Side-chain substitutions in a minibinder against a DUF4398 domain-containing protein

A lone methionine lies near one end of the binding site on the target, a DUF4398 domain-containing protein from the Bacteroidota/Chlorobiota group. From it, a stripe of aliphatic side chains runs along a helical surface bordered by polar and charged residues. All structures and binding changes described here are predictions of a computational model, not experimental observations.

The target sequence is: MRQLLLLTSFLFITTACASTKPPNDKLTQVESTIQQAEQVGAENYAPLEIREARKKLAEARELSAKENYEKAKRTADRAMVDAELAQMKSLSEKAQKAVRQLRESIRVLQEEIQNNLDKTENRS

The starting binder, of 88 residues, is: MTESERRVGARLGQINRDGEELADPFPKQAPEVRRLLGESNAAFAAKDFARLGELVAAVEEVVENAPPPTPAEFREVLPNLLRKADNQ

Co-folded model of the target and the binder:
């Protein structure tokens, strides 16, 4: 009776360990994506998305520490979506700002060039 | 160097900095912009202000004709853009 219970307990432990594993690669990818979103300005351009990504990453790490690997993976996948949205929104806003700044600088330069050319032509 | 030439040089310097901000959001256009700005810098050094004016007008045309990125386009290019940001 006791040896059968020990074998049954070992089988349950083995089966539980074989079914899922910690989603450490996904958690690392989410963290990296959040950091990259911050580098492109997500704190300013996508504050809701970056905050949600950080919150879900913390939740996924807590679930993984409790060995709830299936829910940890699903929560990390949701965190990744928010992190990628934060990056995309930030890059879009950064792109629009870059174009506006470049256009303004070009217009000013062209005015300065035209003034220079007009002075040169008038002196001839 | 005259004061007018110094102002043109300062503005061109600003345009070069603004143009570097295009590399991440406009990866298809950034090589052409970088080429035109290189030629613009050479034209300024040669005091060829008519050529400089033509080159910066070409830069503006490249940017004005660039379509805004779609969400799908950002997702396809995100890994490349992120690697370049990490190298800065």
């Amino acid at each position: 009776m006791r040896q059968l219970l020990l074998l049954t307990s070992f089988l349950f432990i083995t089966t539980a360990c074989a079914s899922t594993k910690p989603p450490n690669d996904k958690l690392t990818q989410v963290e990296s994506t959040i950091q990259q979103a911050e580098q492109v300005g997500a704190e300013n351009y996508a504050p809701l998305e970056i905050r949600e990504a950080r919150k879900k990453l913390a939740e996924a790490r807590e679930l993984s520490a409790k060995e709830n690997y299936e829910k940890a993976k699903r929560t990390a996948d949701r965190a990744m979506v928010d992190a990628e949205l934060a990056q995309m929104k930030s890059l879009s806003e950064k792109a629009q700002k870059a174009v506006r700044q470049l256009r303004e600088s070009i217009r000013v330069l062209q005015e300065e060039i035209q003034n220079n050319l007009d002075k040169t032509e008038n002196r001839s | 160097m005259t004061e007018s030439e110094r102002r043109v040089g300062a503005r061109l310097g600003q345009i070069n900095r603004d143009g570097e901000e295009l590399a991440d959001p406009f990866p298809k256009q950034a090589p052409e912009v970088r080429r035109l700005l290189g030629e613009s810098n050479a034209a300024f050094a040669a005091k060829d202000f008519a050529r400089l004016g033509e080159l910066v007008a070409a830069v503006e045309e490249v940017v004005e004709n660039a379509p805004p990125p779609t969400p799908a386009e950002f997702r396809e290019v995100l890994p490349n853009l992120l690697r370049k940001a990490d190298n800065q």

The binder meets the stripe with helices 1 and 3, while helix 4 lies by target M88. Each round makes one substitution in the incumbent, the best design so far.

Round 1 changes R to N at position 7, and the variant is predicted to bind about as strongly as the incumbent. Binder R7, in helix 1, forms a salt bridge with target E112. Asparagine still lies against that glutamate and makes a hydrogen bond instead, which suggests that the positive charge is dispensable. The starting design stays in place.

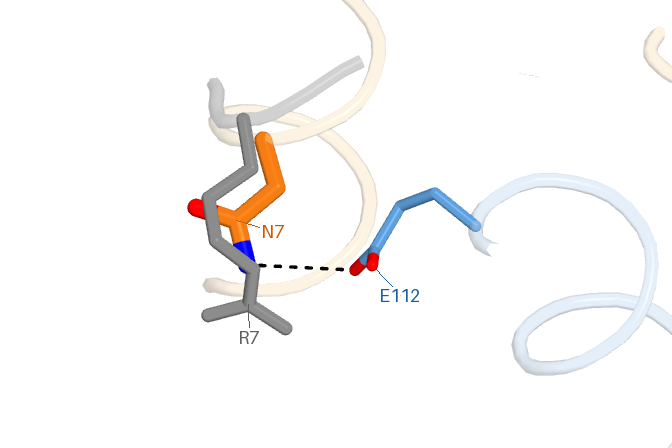
R to N at position 7 beside target E112, with the old side chain in gray, the new one in orange and the target's residues in blue. These views use one predicted model apiece and draw its polar contacts as dashes; some don't hold up in repeat predictions, and the text doesn't count them.

Round 2 changes V to A at position 56, and the computed affinity comes out even with the incumbent's. The valine, in helix 3, rests against target L109, whereas alanine only grazes target I106, L109 and Q110. Binder V8 meanwhile picks up target I113, which may offset the thinner packing. Valine is retained.

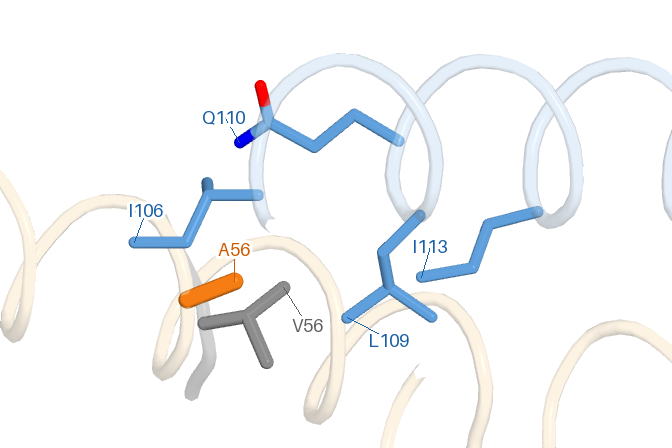
V to A at position 56, with target I106, L109, Q110 and I113.

Round 3 changes I to F at position 15, and predicted affinity goes up. From helix 1, the isoleucine contacts target S105, I106 and L109. Phenylalanine keeps the latter two and exchanges the serine for target L102, so its ring plausibly covers more of the hydrophobic stripe. Nearby, binder L12 takes over target L109 from binder V8, which shifts to target I113, and binder F49 reaches target L117. The F15 variant becomes the incumbent.

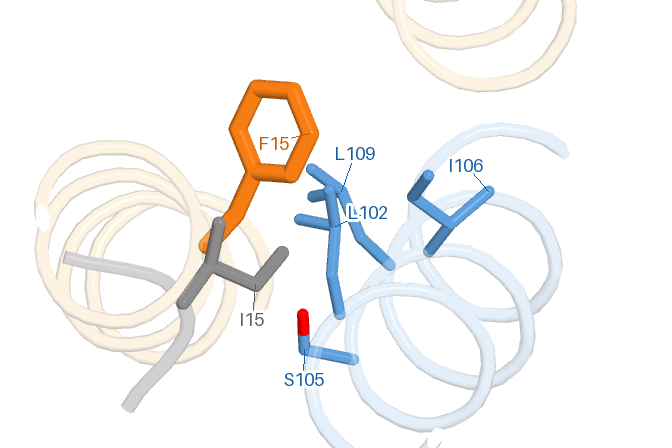
I to F at position 15, with target L102, S105, I106 and L109.

Round 4 changes L to F at position 22, and in the model this binds better than the incumbent. The leucine, further along helix 1, touches target A98 and L102, while phenylalanine touches target V99 and L102. Binder V63 moves from target V99 to L102, binder P69 meets target A95, and binder E60 gains a hydrogen bond to target Q110 as binder G53 loses one. The benefit could come from the ring or from this wider resettling. F22 is carried forward with F15.

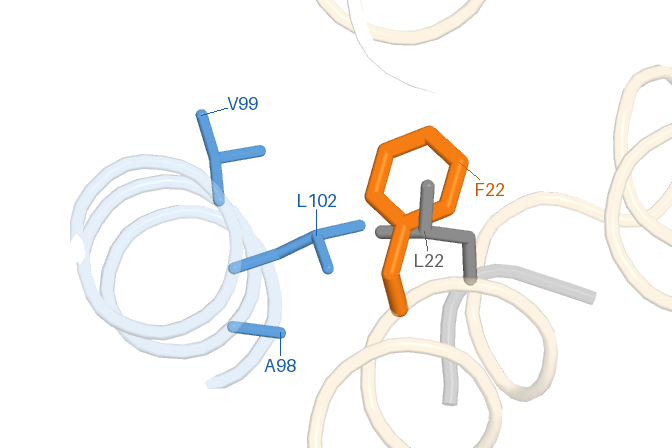
L to F at position 22, with target A98, V99 and L102.

Round 5 changes F to A at position 22, and the predicted outcome is no real change in binding. Despite its size, alanine keeps contact with target V99 and L102 and adds A98. Aromatic bulk therefore seems an unlikely explanation for the preceding gain. Both alanine and phenylalanine reach target V99, as leucine does not, so the way the helix seats here may matter more. The incumbent keeps F22.

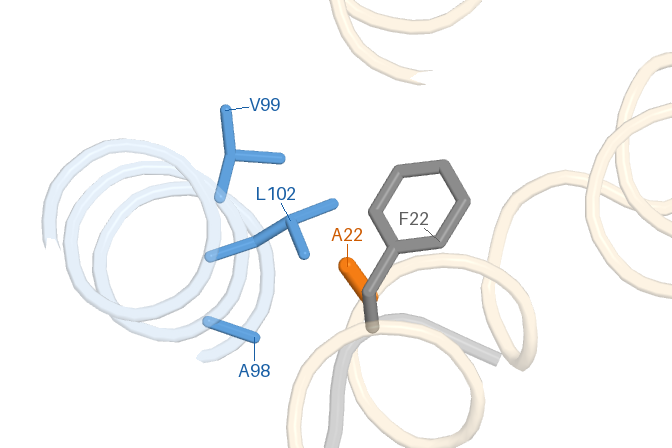
F to A at position 22, with target A98, V99 and L102.

Round 6 changes S to Q at position 4, which leaves modelled binding essentially unaltered. The serine, near the start of helix 1, forms a hydrogen bond with target N116. The longer glutamine bonds to both the side chain and backbone of target E112 and lies against target N115 and N116. Polar contacts at this rim probably gain little because they compete with water. S4 stays.

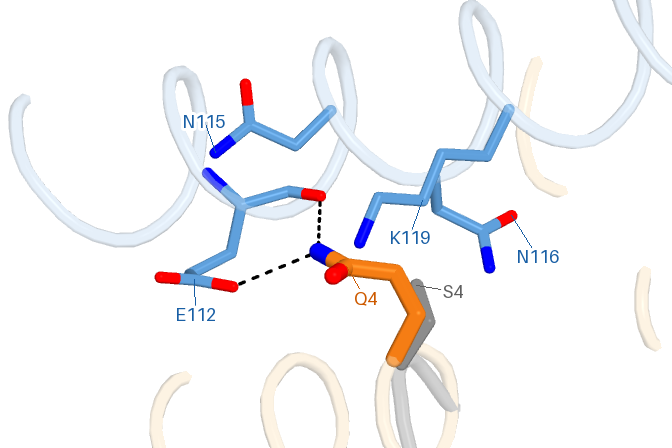
S to Q at position 4, with target E112, N115, N116 and K119.

Round 7 changes D to E at position 18, and the variant is expected to bind about as strongly as the incumbent. Both acids extend from helix 1 to target Q101, L102 and S105, but glutamate loses the hydrogen bond to the serine. Either that bond contributes little or a new contact between binder Q14 and target S105 compensates. D18 is kept.

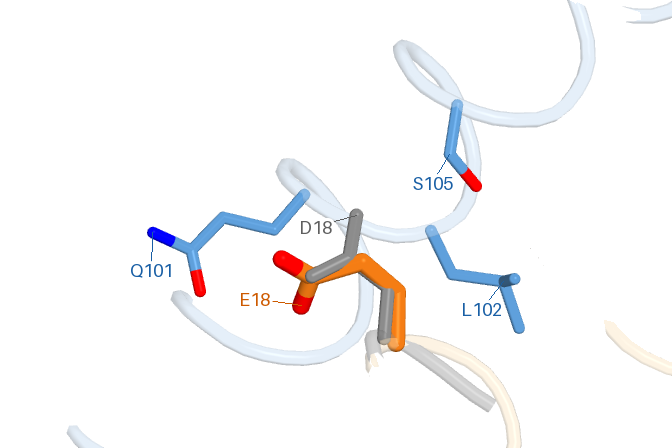
D to E at position 18, with target Q101, L102 and S105.

Round 8 changes V to I at position 8, and predicted affinity comes out level with the incumbent's. The extra carbon lets this helix 1 residue reach target N116 while keeping target E112 and I113. Contacts lapse between binder R11 and target E112 and between binder F49 and target L117, so packing appears merely redistributed. V8 remains.

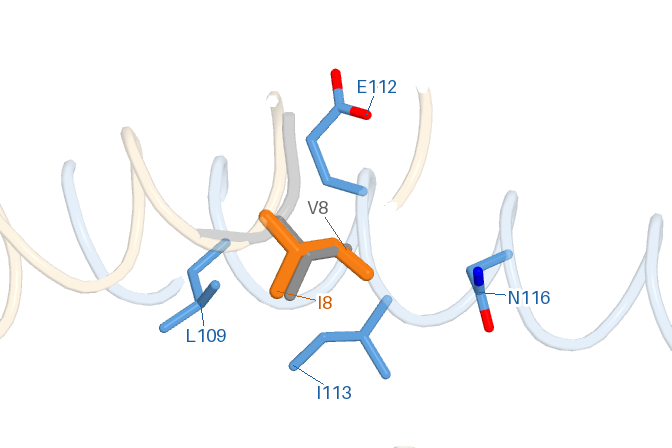
V to I at position 8, with target L109, E112, I113 and N116.

Round 9 changes A to I at position 57, and computed affinity is flat. This helix 3 position only brushes target Q110 with either side chain. The added hydrophobic bulk apparently finds no surface to bury against, and the alanine is retained.

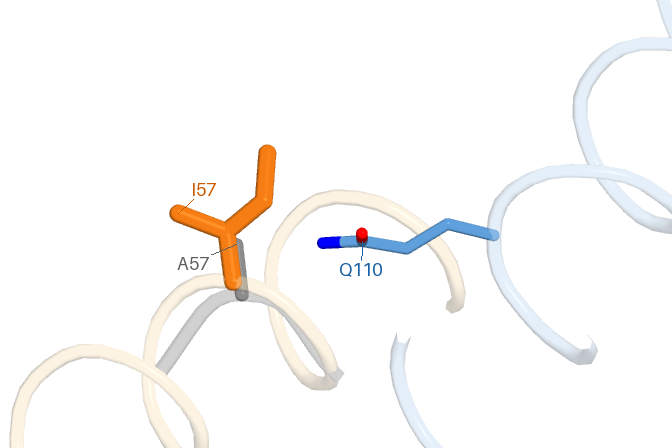
A to I at position 57, with target Q110.

Round 10 changes V to L at position 56, and the variant is predicted to bind as well as the incumbent. In the current design the valine contacts target I106, L109 and Q110. Leucine keeps the latter two, while binder V59 takes up target I106. The stripe thus stays covered by aliphatic groups, which may explain the tolerance. V56 stays.

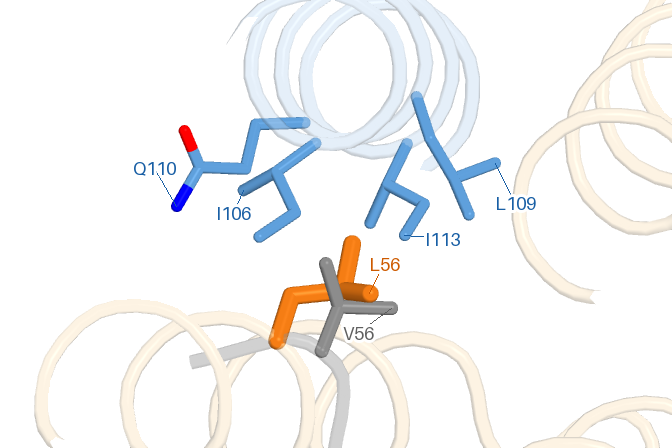
V to L at position 56, with target I106, L109, Q110 and I113.

Round 11 changes L to T at position 82, and the computed result is no real change in binding. The leucine, in helix 4, leans on target Q36 and Q39, away from the main stripe. The smaller, more polar threonine makes no lasting contact, and packing shifts around binder P69, P71, F74 and L78. A leucine against two glutamines seems to contribute little, though the incumbent keeps it.

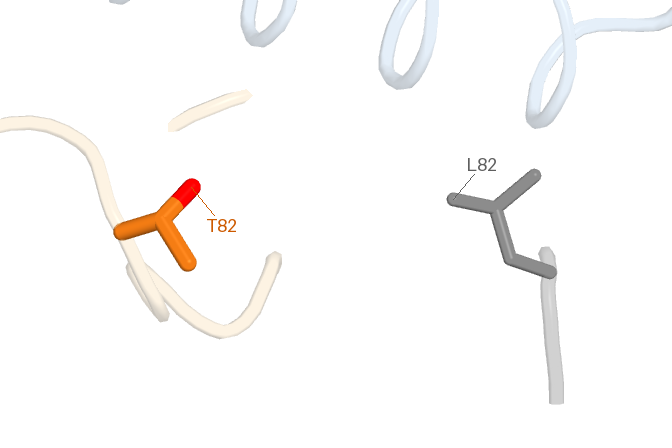
L to T at position 82, with the old binder superposed on the new pose and no target residue near enough to draw.

Round 12 changes R to A at position 7, which produces much the same predicted binding. Alanine still touches target E112 but can offer it neither a salt bridge nor a side-chain hydrogen bond. Together with the asparagine variant, this suggests that the ion pair is worth little, as is common where charges remain hydrated. R7 remains.

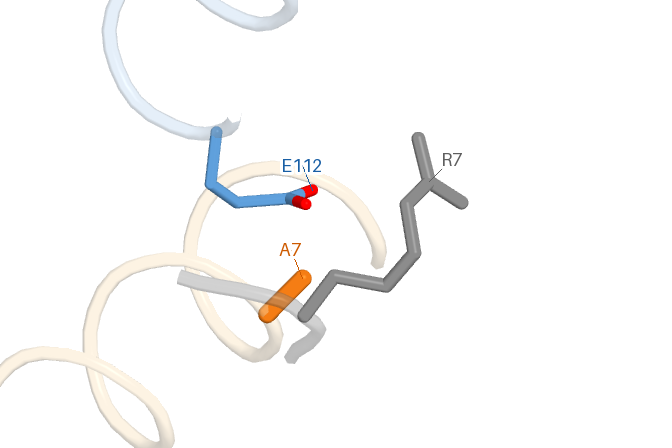
R to A at position 7, with target E112.

Round 13 changes V to Y at position 56, and the variant is predicted to bind less strongly than the incumbent. Tyrosine gives up the valine's contacts with target I106 and L109 and lies against Q110 and I113, while binder F49 loses target L117. Since alanine is tolerated here in the starting design, lost packing alone is a doubtful explanation. More likely the large, polar-tipped ring fits poorly in a space that accepts alanine, valine or leucine. The substitution is dropped.

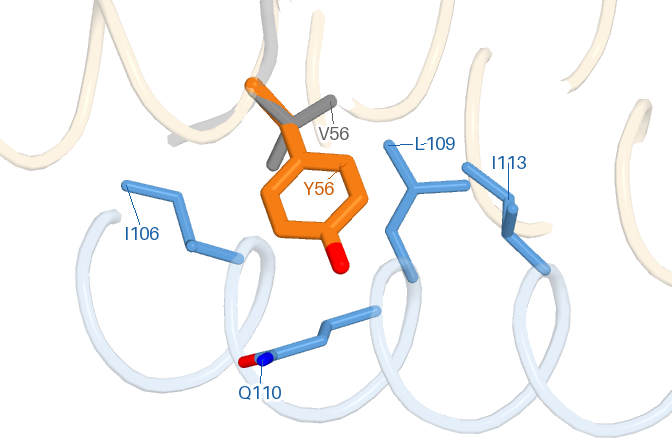
V to Y at position 56, with target I106, L109, Q110 and I113.

Round 14 changes L to N at position 78, and modelled affinity comes out even. The leucine, in helix 4, rests on target L91, whereas asparagine has no persistent partner. Binder F74 also leaves target L91, S92 and A95. New contacts may compensate: binder P69 meets target L91, and target K94 gains a salt bridge with binder D24 and packing with binder P25. L78 is kept.

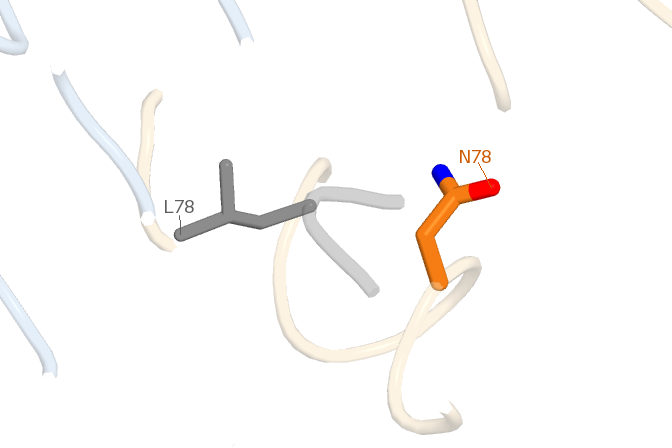
L to N at position 78, with the old binder superposed on the new pose and no target residue near enough to draw.

Round 15 changes G to L at position 53, and predicted affinity holds steady. The glycine, in helix 3, scarcely reaches target I113, while leucine settles against target Q110 and I113. There appears to be room for a side chain, but the contacts do not explain why filling it brings no benefit. G53 stays.

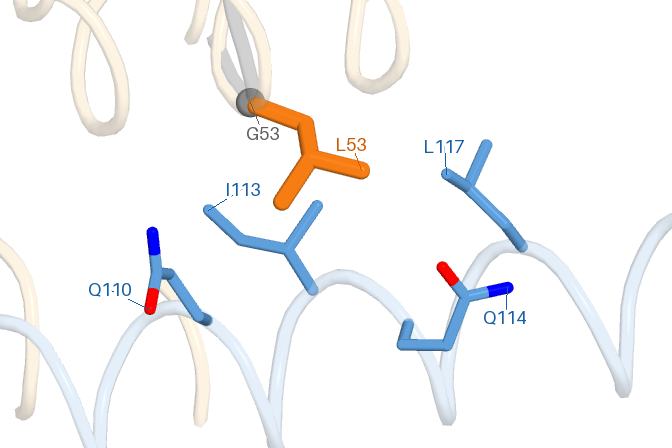
G to L at position 53, with target Q110, I113, Q114 and L117.

Round 16 changes P to L at position 25, and the variant is predicted to bind better than the incumbent. The proline, at the end of helix 1, contacts target A95. Leucine lies against target K94 instead, and binder E60 loses its hydrogen bond to target Q110. These contacts alone do not account for the gain. Leucine may suit the long aliphatic stem of the lysine, or restoring a backbone amide hydrogen may steady the end of the helix. L25 is carried forward.

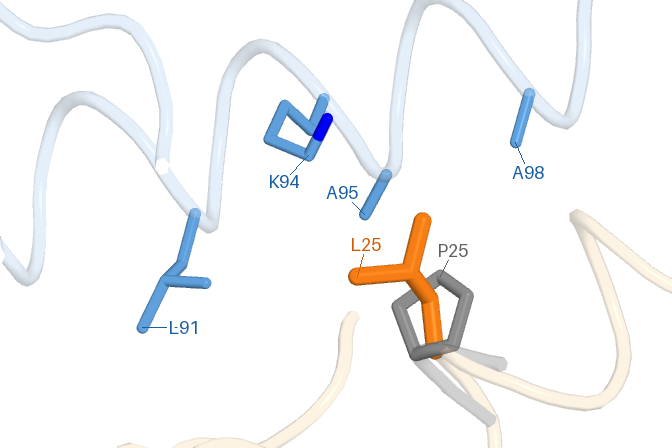
P to L at position 25, with target L91, K94, A95 and A98.

The best design overall combines I to F at position 15, L to F at position 22 and P to L at position 25. It is predicted to bind far better than the starting design, and its interface is modelled with confidence.

Its sequence is: MTESERRVGARLGQFNRDGEEFADLFPKQAPEVRRLLGESNAAFAAKDFARLGELVAAVEEVVENAPPPTPAEFREVLPNLLRKADNQ

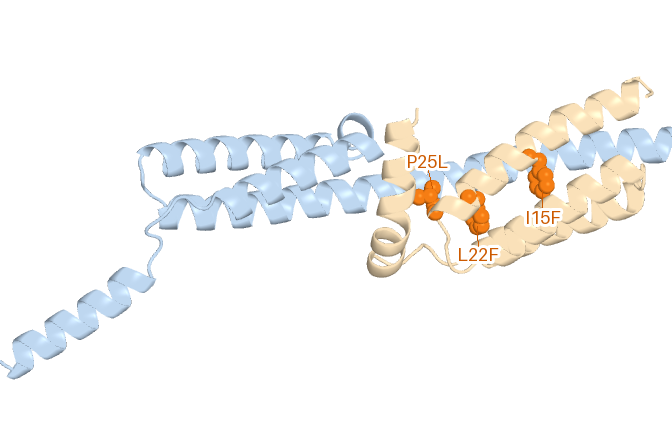
The whole final complex, with the target in pale blue, the binder in pale orange and the side chains that differ from the start as orange spheres.

The predictions favor a binder that covers the target's aliphatic stripe with well-fitted nonpolar side chains, chiefly from helix 1. At binder position 15 they favor phenylalanine, spanning target L102, I106 and L109. At position 22 they favor a residue that meets target V99 and L102, with phenylalanine ahead of leucine and alanine about level with phenylalanine. At position 25 they prefer leucine to proline, beside target K94. In helix 3, position 56 suits a small or medium aliphatic side chain, and tyrosine is best avoided there.

The margins look more permissive. Predicted binding hardly responds to altered polar contacts at binder positions 4, 7 and 18, to added bulk at 8, 53 and 57, or to polar replacements at 78 and 82, although each is tested only singly. What the predictions reward on this target is fit along the stripe more than additional contacts around its edge.